# Substitutions in a nanobody directed at a Thalassospira immunity protein

An arginine projecting from a helix, amid glutamates and hydrophobic side chains, marked the site examined on the Immunity protein 63 domain-containing protein from Thalassospira. All structures and outcomes described here were predicted by a structural model and remain plausible but unmeasured.

Target sequence: MIPEYENILSSIKPPLADVGFCLIDNSDFLAEFETTDGWKIKFEGERYYRPLIEISITPPEEDDGYSVRILMECFWEVKGGKSTPPTAVNQANFINERLRGWISKKENYEIYYKKKNEVIGG

Starting nanobody (VHH): EVQLVESGGGLVQPGGSLRLSCAASGFTIIFYFMSWVRQAPGKGLEWIGRIDYDGITYYNPSLKSLVTISRDNSKNTLYLQMNSLRAEDTATYYCARDDDARGRMGYWGQGTTVTVSS

Folding the sequences together gives this model.
Amino acid sequence: MIPEYENILSSIKPPLADVGFCLIDNSDFLAEFETTDGWKIKFEGERYYRPLIEISITPPEEDDGYSVRILMECFWEVKGGKSTPPTAVNQANFINERLRGWISKKENYEIYYKKKNEVIGG
Amino acid sequence: EVQLVESGGGLVQPGGSLRLSCAASGFTIIFYFMSWVRQAPGKGLEWIGRIDYDGITYYNPSLKSLVTISRDNSKNTLYLQMNSLRAEDTATYYCARDDDARGRMGYWGQGTTVTVSS
Repeated sequence: MIPEYENILSSIKPPLADVGFCLIDNSDFLAEFETTDGWKIKFEGERYYRPLIEISITPPEEDDGYSVRILMECFWEVKGGKSTPPTAVNQANFINERLRGWISKKENYEIYYKKKNEVIGG
Repeated sequence: EVQLVESGGGLVQPGGSLRLSCAASGFTIIFYFMSWVRQAPGKGLEWIGRIDYDGITYYNPSLKSLVTISRDNSKNTLYLQMNSLRAEDTATYYCARDDDARGRMGYWGQGTTVTVSS
């Protein structure tokens, strides 16, 4: 990653490593992580709107990722209580805490698709 | 249903201060970039500033010394504090949700009008 994103990338490595994510690619605007059982994470930095980042997670055997920010919003809407801002570190902590539970359950993704359509308009 | 409702506008004397509110419903504001924009009578839109996911604020350089953006996450509400107001600050003030974090604001409030006059 370029210097503008490298500090953010370094901050997310420990919580991701704790649940088995290994960094497999690191280019100027993209870092990719993978577990041995096929979960993938993309950490993408914007070229023109710095320091903006996007984190997506791809379940095993799927081709398209899910925005972790949108997954977090969906999680807190279902659970209620005090949500946390979707900083890069908080997104990594969410993955650490929820990967093998809430994130792995397909029934939780109906709300995701509804929310994604609102964000993208369609 | 996503809704944004601005309030707190009105008549204020030159040199005065005013705090505008934007009550959000149908979504949680901390998951979006939120912006303030204004439109003076007969003029185009002027971006005031935004607050990002982590609470960091960015401002139009020409307005930076006059405005402060904040939020209250427990009330799902965005604020614009304006100080040292002048007649040229007379405008309708809007809050907007930046859906893609690139300045494409898909949802806007109806606006609140600020009039700075003696």

Residues were numbered sequentially along each chain, not by an antibody convention. Each candidate was made from, and compared with, the best design so far, termed the baseline. The starting nanobody could not be placed reliably on the target.

## Asp99Val/Ala101Phe

The predicted effect of Asp99Val/Ala101Phe on binding was detrimental. The pair removed a negative charge from the binder's CDR3 and added hydrophobic bulk. Neither design had a dependable binding mode, so contacts could not explain the difference. The starting design remained the baseline.

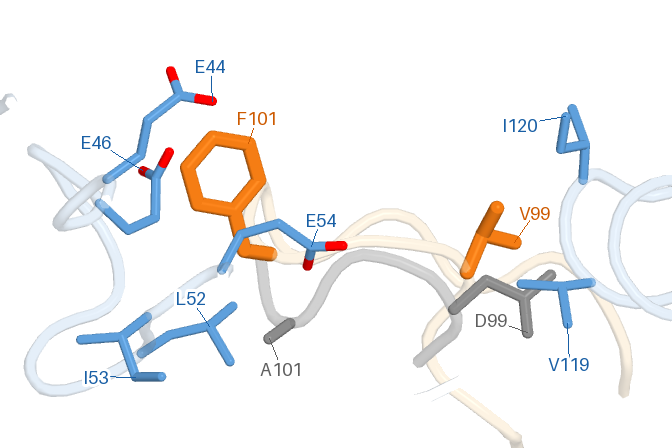
Asp99Val/Ala101Phe near target Glu46, Leu52, Val119 and Ile120, with the old binder laid onto the new pose, old side chains gray, new ones orange and target residues blue. In every panel, a dashed line is a polar contact in that particular model; the text counts only contacts that most of the models share.

## Tyr53Trp

Tyr53Trp was evaluated next, and the resulting candidate was predicted to bind more tightly than the baseline. A defined pose emerged, in which this CDR2 tryptophan rested against target Leu52, Arg69 and Pro86. The larger indole probably spanned these side chains better than a phenol could, offering a flat surface suited to both arginine and proline. The substitution was carried forward.

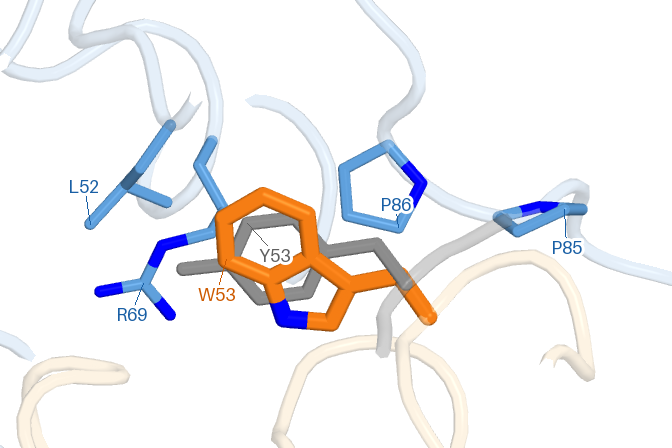
Tyr53Trp with target Leu52, Arg69, Pro85 and Pro86.

## Asp54Glu/Ala101Ile

Were Asp54Glu/Ala101Ile adopted, the model indicated, the target would be held more weakly. In the baseline, CDR2 Asp54 grazed target Thr87, and CDR3 Ala101 lay against target Leu52. With both side chains enlarged, the pose became uncertain. Crowding was a possible cause, but neither substitution could be singled out, and both were discarded.

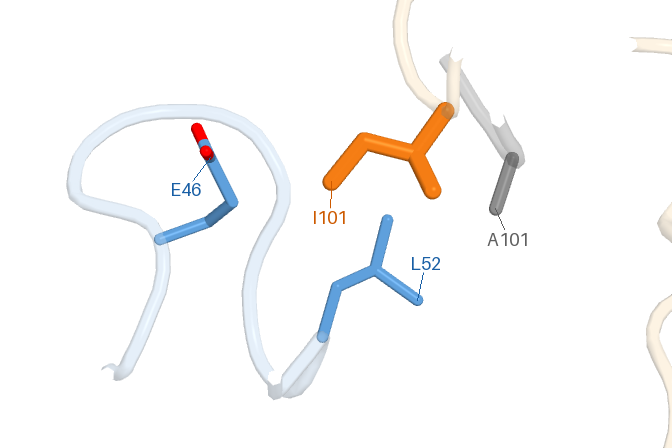
Ala101Ile beside target Glu46 and Leu52.

## Ala101Ile/Tyr107Ser

The binder was changed by Ala101Ile/Tyr107Ser, and what followed was a large impairment of predicted binding. Within CDR3, Ala101 had contacted target Leu52, and Tyr107 had hydrogen-bonded to the backbone of target Glu118. The candidate had no reliable placement, perhaps because two supports of the loop were altered at once, and was not retained.

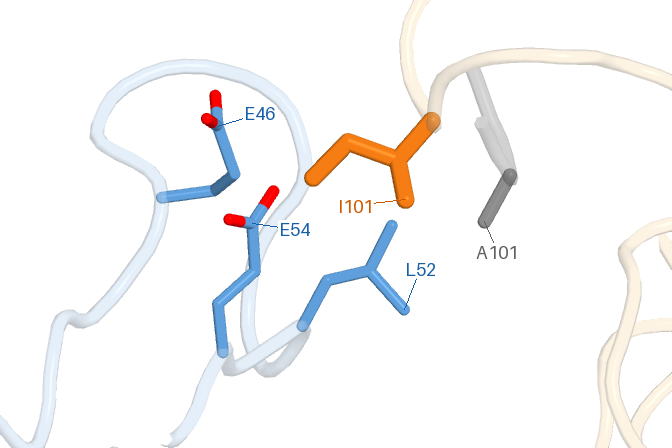
Ala101Ile with target Glu46, Leu52 and Glu54.

## Phe31Val

Per the model, binding after Phe31Val moved sharply downward relative to the baseline. CDR1 Phe31 had nestled among target Met72, Glu73, Ser83 and Pro86, with its backbone hydrogen-bonded to target Arg69. Valine, although hydrophobic, was presumably too short to bridge this helix and loop, and the pose was no longer well defined. Phe31 was kept.

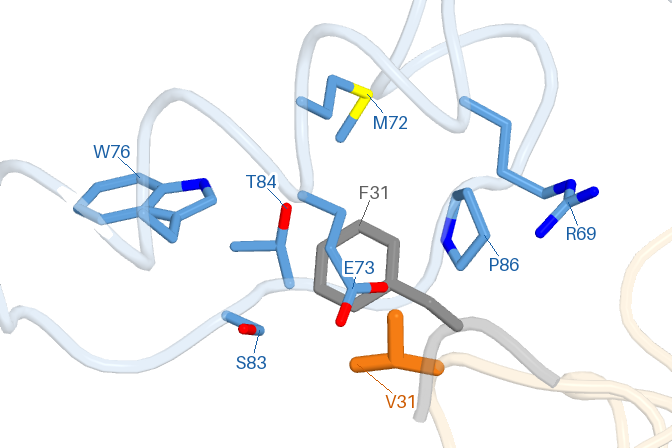
Phe31Val among target Arg69, Met72, Glu73, Trp76, Ser83 and Pro86.

## Ile30Met/Asp100Ile

Introduced into this binder, Ile30Met/Asp100Ile was a setback for predicted binding. CDR1 Ile30 had lain along target Ser83, Thr84 and Pro85, whereas CDR3 Asp100 only skimmed target Leu52. No trustworthy pose remained. A more flexible methionine or the loss of a largely exposed charge might have been responsible, and the baseline stood.

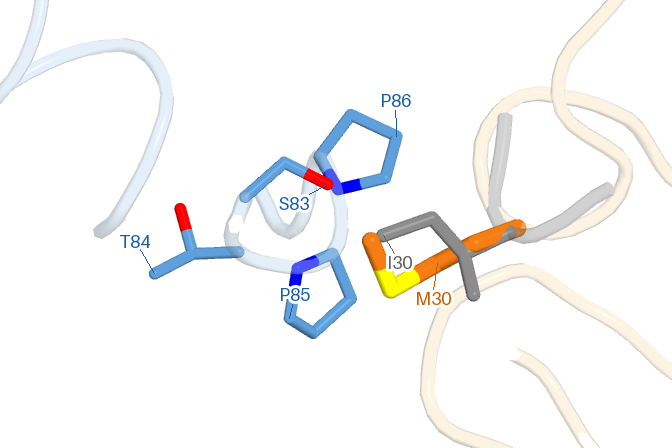
Ile30Met beside target Ser83, Thr84, Pro85 and Pro86.

## Tyr32Arg/Tyr107His

The effect of Tyr32Arg/Tyr107His on modelled binding was strongly detrimental. CDR1 Tyr32 had both leaned on and hydrogen-bonded to target Glu73, while CDR3 Tyr107 bonded to the backbone of target Glu118. Although arginine can pair with glutamate, the candidate could not be positioned with confidence. Complementary charge apparently did not make up for the two tyrosines, which were retained.

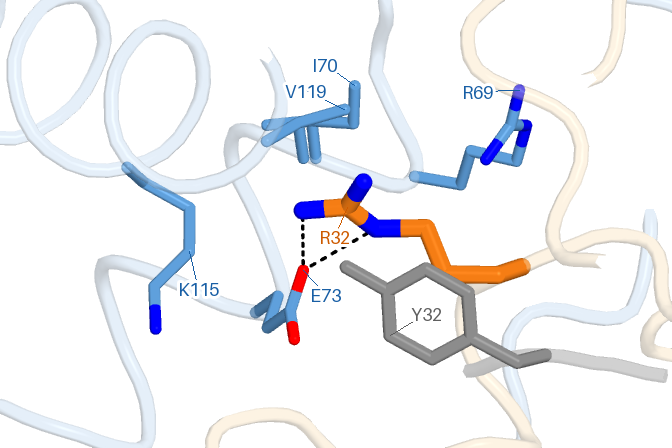
Tyr32Arg with target Arg69, Ile70, Glu73, Lys115 and Val119.

## Arg97Thr/Asp99Val

When Arg97Thr/Asp99Val was evaluated, the result was a tighter predicted binder than the baseline. Both charged CDR3 residues had been marginal, Arg97 near target Glu118 and Val119, and Asp99 near target Arg69 and Val119. Thr97 now sat against target Val119 and hydrogen-bonded to its backbone, while Val99 met target Ile120. Compact, uncharged side chains probably suited this hydrophobic helix end.

Elsewhere, binder Val2 and Phe27 gained contact with target Glu118 and Val119, respectively, and binder Ile30 shifted from target Ser83, Thr84 and Pro85 to Pro86. Both substitutions joined Tyr53Trp in the baseline.

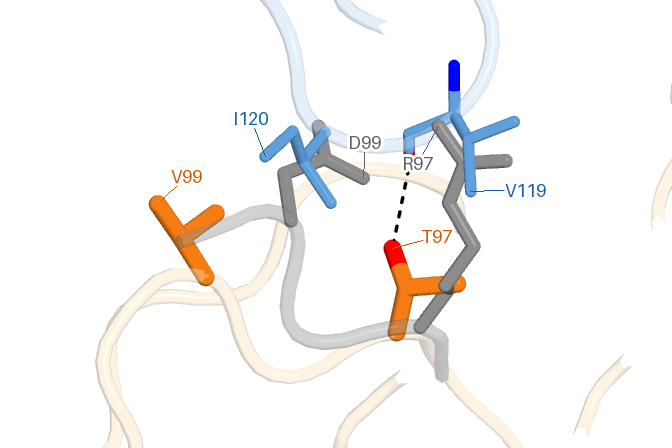
Arg97Thr/Asp99Val with target Val119 and Ile120, the old binder superimposed on the new pose.

## Tyr32Glu/Arg50Tyr

Were Tyr32Glu/Arg50Tyr adopted, the target would be expected to be held far more weakly. Binder Tyr32 now lay among target Ile70, Glu73, Val119 and Ile120, still hydrogen-bonded to the glutamate, while CDR2 Arg50 merely brushed target Tyr49. The candidate lacked a credible pose and was dropped. A carboxylate beside target Glu73 would plausibly be repelled, although the CDR2 substitution may also have contributed.

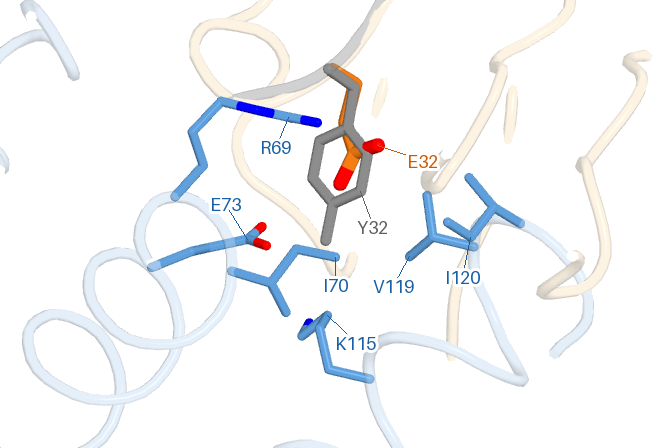
Tyr32Glu, laid onto the earlier design's pose, with target Ile70, Glu73, Val119 and Ile120.

## Ala101Ile

The binder was changed by Ala101Ile alone, and predicted binding was impaired. Binder Ala101 had scarcely reached target Tyr49, whereas isoleucine engaged target Glu46, Leu52 and Glu54. Binder Trp47 and Tyr58 gained contact with target Tyr49 and Leu52, respectively, and binder Arg102 formed a salt bridge with target Glu44. These added contacts did not explain the decline. The baseline was unchanged.

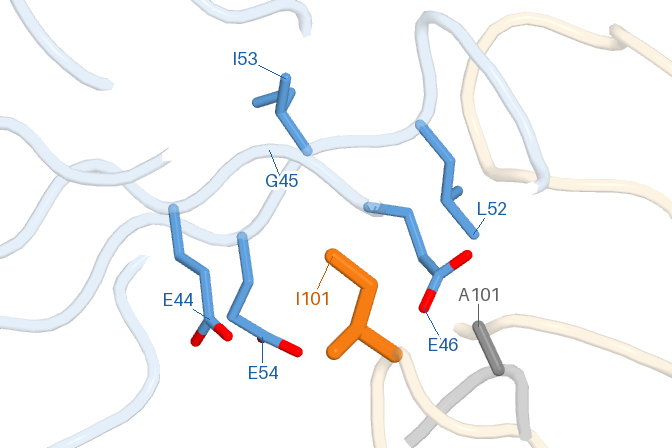
Ala101Ile with target Glu44, Glu46, Leu52 and Glu54, the old binder superimposed on the new pose.

## Phe33Leu/Ala101Ile

According to the model, binding after Phe33Leu/Ala101Ile moved upward. CDR1 Phe33 had pressed on target Leu52, which Leu33 only grazed. Binder Ile101 settled against target Glu46 and Tyr49, where alanine had just skimmed the tyrosine. Binder Trp53 exchanged packing against target Ile53 for a hydrogen bond to its backbone, and binder Ile30 regained target Pro85. Binder Tyr58 lost contact with target Arg50, and binder Arg102 lost a salt bridge to target Glu46.

Because Ala101Ile alone had been unfavorable in the same baseline, Leu33 made the difference in this pairing, perhaps by leaving room for isoleucine to sit differently. Both substitutions were carried forward.

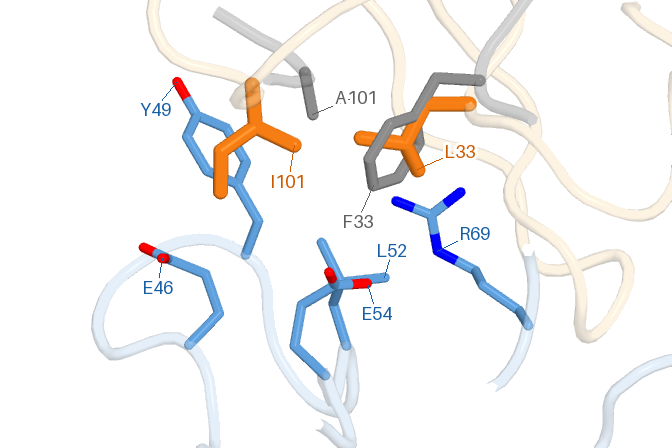
Phe33Leu/Ala101Ile with target Glu46, Tyr49, Leu52, Glu54 and Arg69.

## Asp54Glu/Tyr107Ser

Introduced into the new baseline, Asp54Glu/Tyr107Ser was approximately neutral for predicted binding. Both original residues lay at the fringe of the interface. Binder Glu54 reached target Thr87 and hydrogen-bonded to the backbone of target Ala88. Binder Ser107 bonded to the backbones of target Glu118 and Val119, and binder Val2 also met that valine. The new hydrogen bonds may only have repaid the cost of displacing water, and the pair was not adopted.

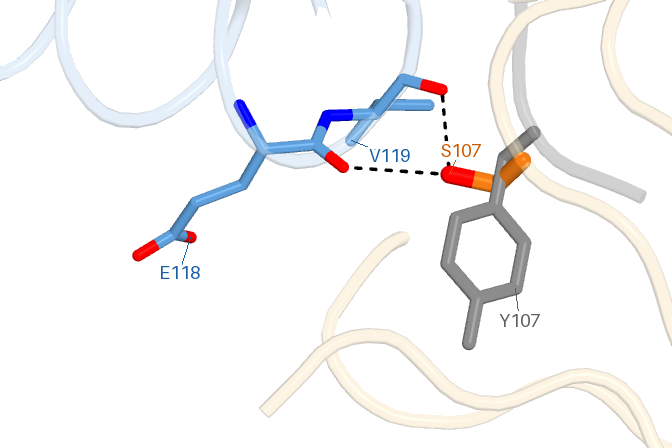
Tyr107Ser beside target Glu118 and Val119.

## Tyr32Phe/Ile101Ala

The computed effect of Tyr32Phe/Ile101Ala on binding was severely detrimental. Binder Phe32 still touched target Ile70 and Glu73, but lost the hydrogen bond to the latter and the contacts with target Val119 and Ile120. Binder Ala101 kept target Tyr49 but not Glu46, and binder Trp53 lost its bond to target Ile53. The missing hydroxyl was a plausible cause, though inseparable from the reversion at binder position 101. Neither substitution was kept.

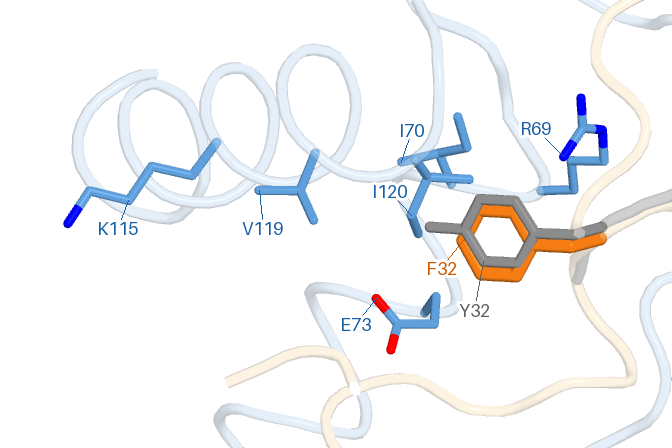
Tyr32Phe among target Ile70, Glu73, Val119 and Ile120.

## Tyr32Ser/Thr97Arg

Evaluation of Tyr32Ser/Thr97Arg gave a much looser predicted binder than the baseline. Binder Tyr32 and Thr97 had both contacted target Val119, hydrogen-bonding to target Glu73 and the Val119 backbone, respectively. Serine probably lacked the reach of tyrosine, and arginine restored a long, charged side chain beside a hydrophobic patch. The candidate had no dependable pose and was set aside.

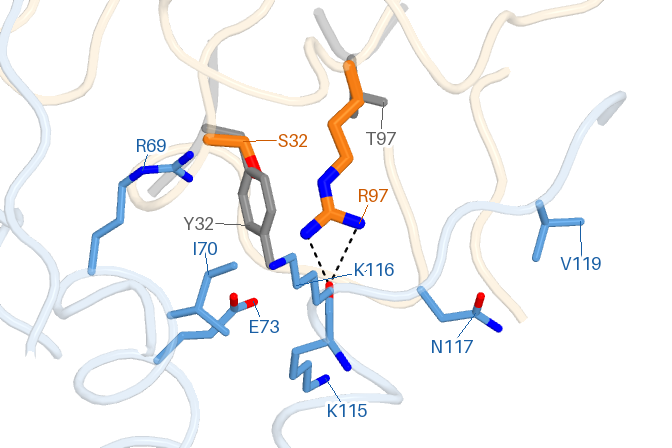
Tyr32Ser/Thr97Arg with target Ile70, Glu73, Lys115 and Val119.

## Ile30Asp/Phe31Val

Had Ile30Asp/Phe31Val been adopted, the target would, by prediction, have been held much more weakly. Binder Ile30 had covered target Pro85 and Pro86, and binder Phe31 had fitted between that loop and the helix bearing target Arg69. The placement became unreliable, and the baseline stayed. Phe31Val alone had caused a large decline earlier, so any added cost of a charge against the prolines was unresolved.

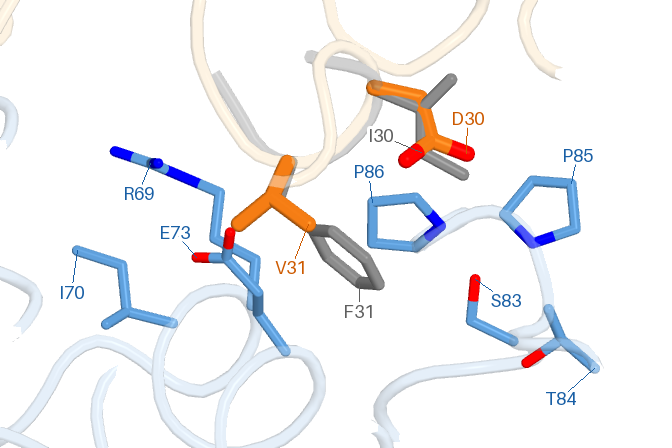
Ile30Asp/Phe31Val, laid onto the earlier design's pose, with target Arg69, Glu73, Ser83, Pro85 and Pro86.

## Phe27Tyr/Asp54Glu

The binder was changed by Phe27Tyr/Asp54Glu, and an impairment of modelled binding followed. CDR1 Tyr27 contacted target Val119 as phenylalanine had, and binder Glu54 again reached target Thr87 and the Ala88 backbone. However, binder Thr97 lost its hydrogen bond to target Val119, and binder Ile30 left target Pro85. The added hydroxyl may have nudged the neighboring loops, but its effect was not isolated. The pair was discarded.

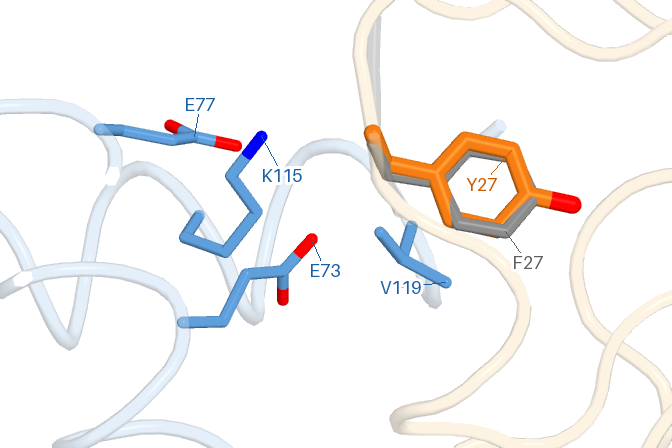
Phe27Tyr with target Glu73, Glu77, Lys115 and Val119.

## Phe33Leu/Tyr53Trp/Arg97Thr/Asp99Val/Ala101Ile

The best design overall carried these five substitutions. It was predicted to bind far better than the starting nanobody, with moderate confidence in the interface.

Final sequence: EVQLVESGGGLVQPGGSLRLSCAASGFTIIFYLMSWVRQAPGKGLEWIGRIDWDGITYYNPSLKSLVTISRDNSKNTLYLQMNSLRAEDTATYYCATDVDIRGRMGYWGQGTTVTVSS

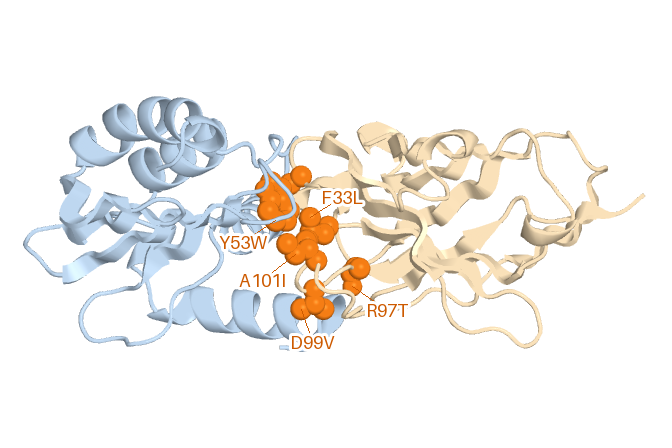
The whole final complex, with the target pale blue, the binder pale orange and side chains that differ from the start as orange spheres.

## What the predictions favored

The predictions favored an aromatic core around target Arg69 and Glu73. Binder Phe31 filled the space between helix and loop, and binder Trp53 spanned target Leu52, Arg69 and Pro86. Binder Tyr32 combined hydrophobic packing with a hydrogen bond to target Glu73. Single substitutions supported the choices at positions 31 and 53, whereas Tyr32 was replaced only in pairs, each with a large predicted loss.

Around this core, the model preferred uncharged side chains. These were binder Thr97 and Val99 against target Val119 and Ile120, binder Ile30 on the target's prolines, and binder Ile101 against target Glu46 and Tyr49, provided binder Leu33 accompanied it. Extra hydrogen bonds from binder positions 54 and 107 brought no net predicted gain. The predictions argued against shrinking binder Phe31, replacing Tyr32 even with phenylalanine, restoring the charged pair at positions 97 and 99, or enlarging position 101 while Phe33 remained.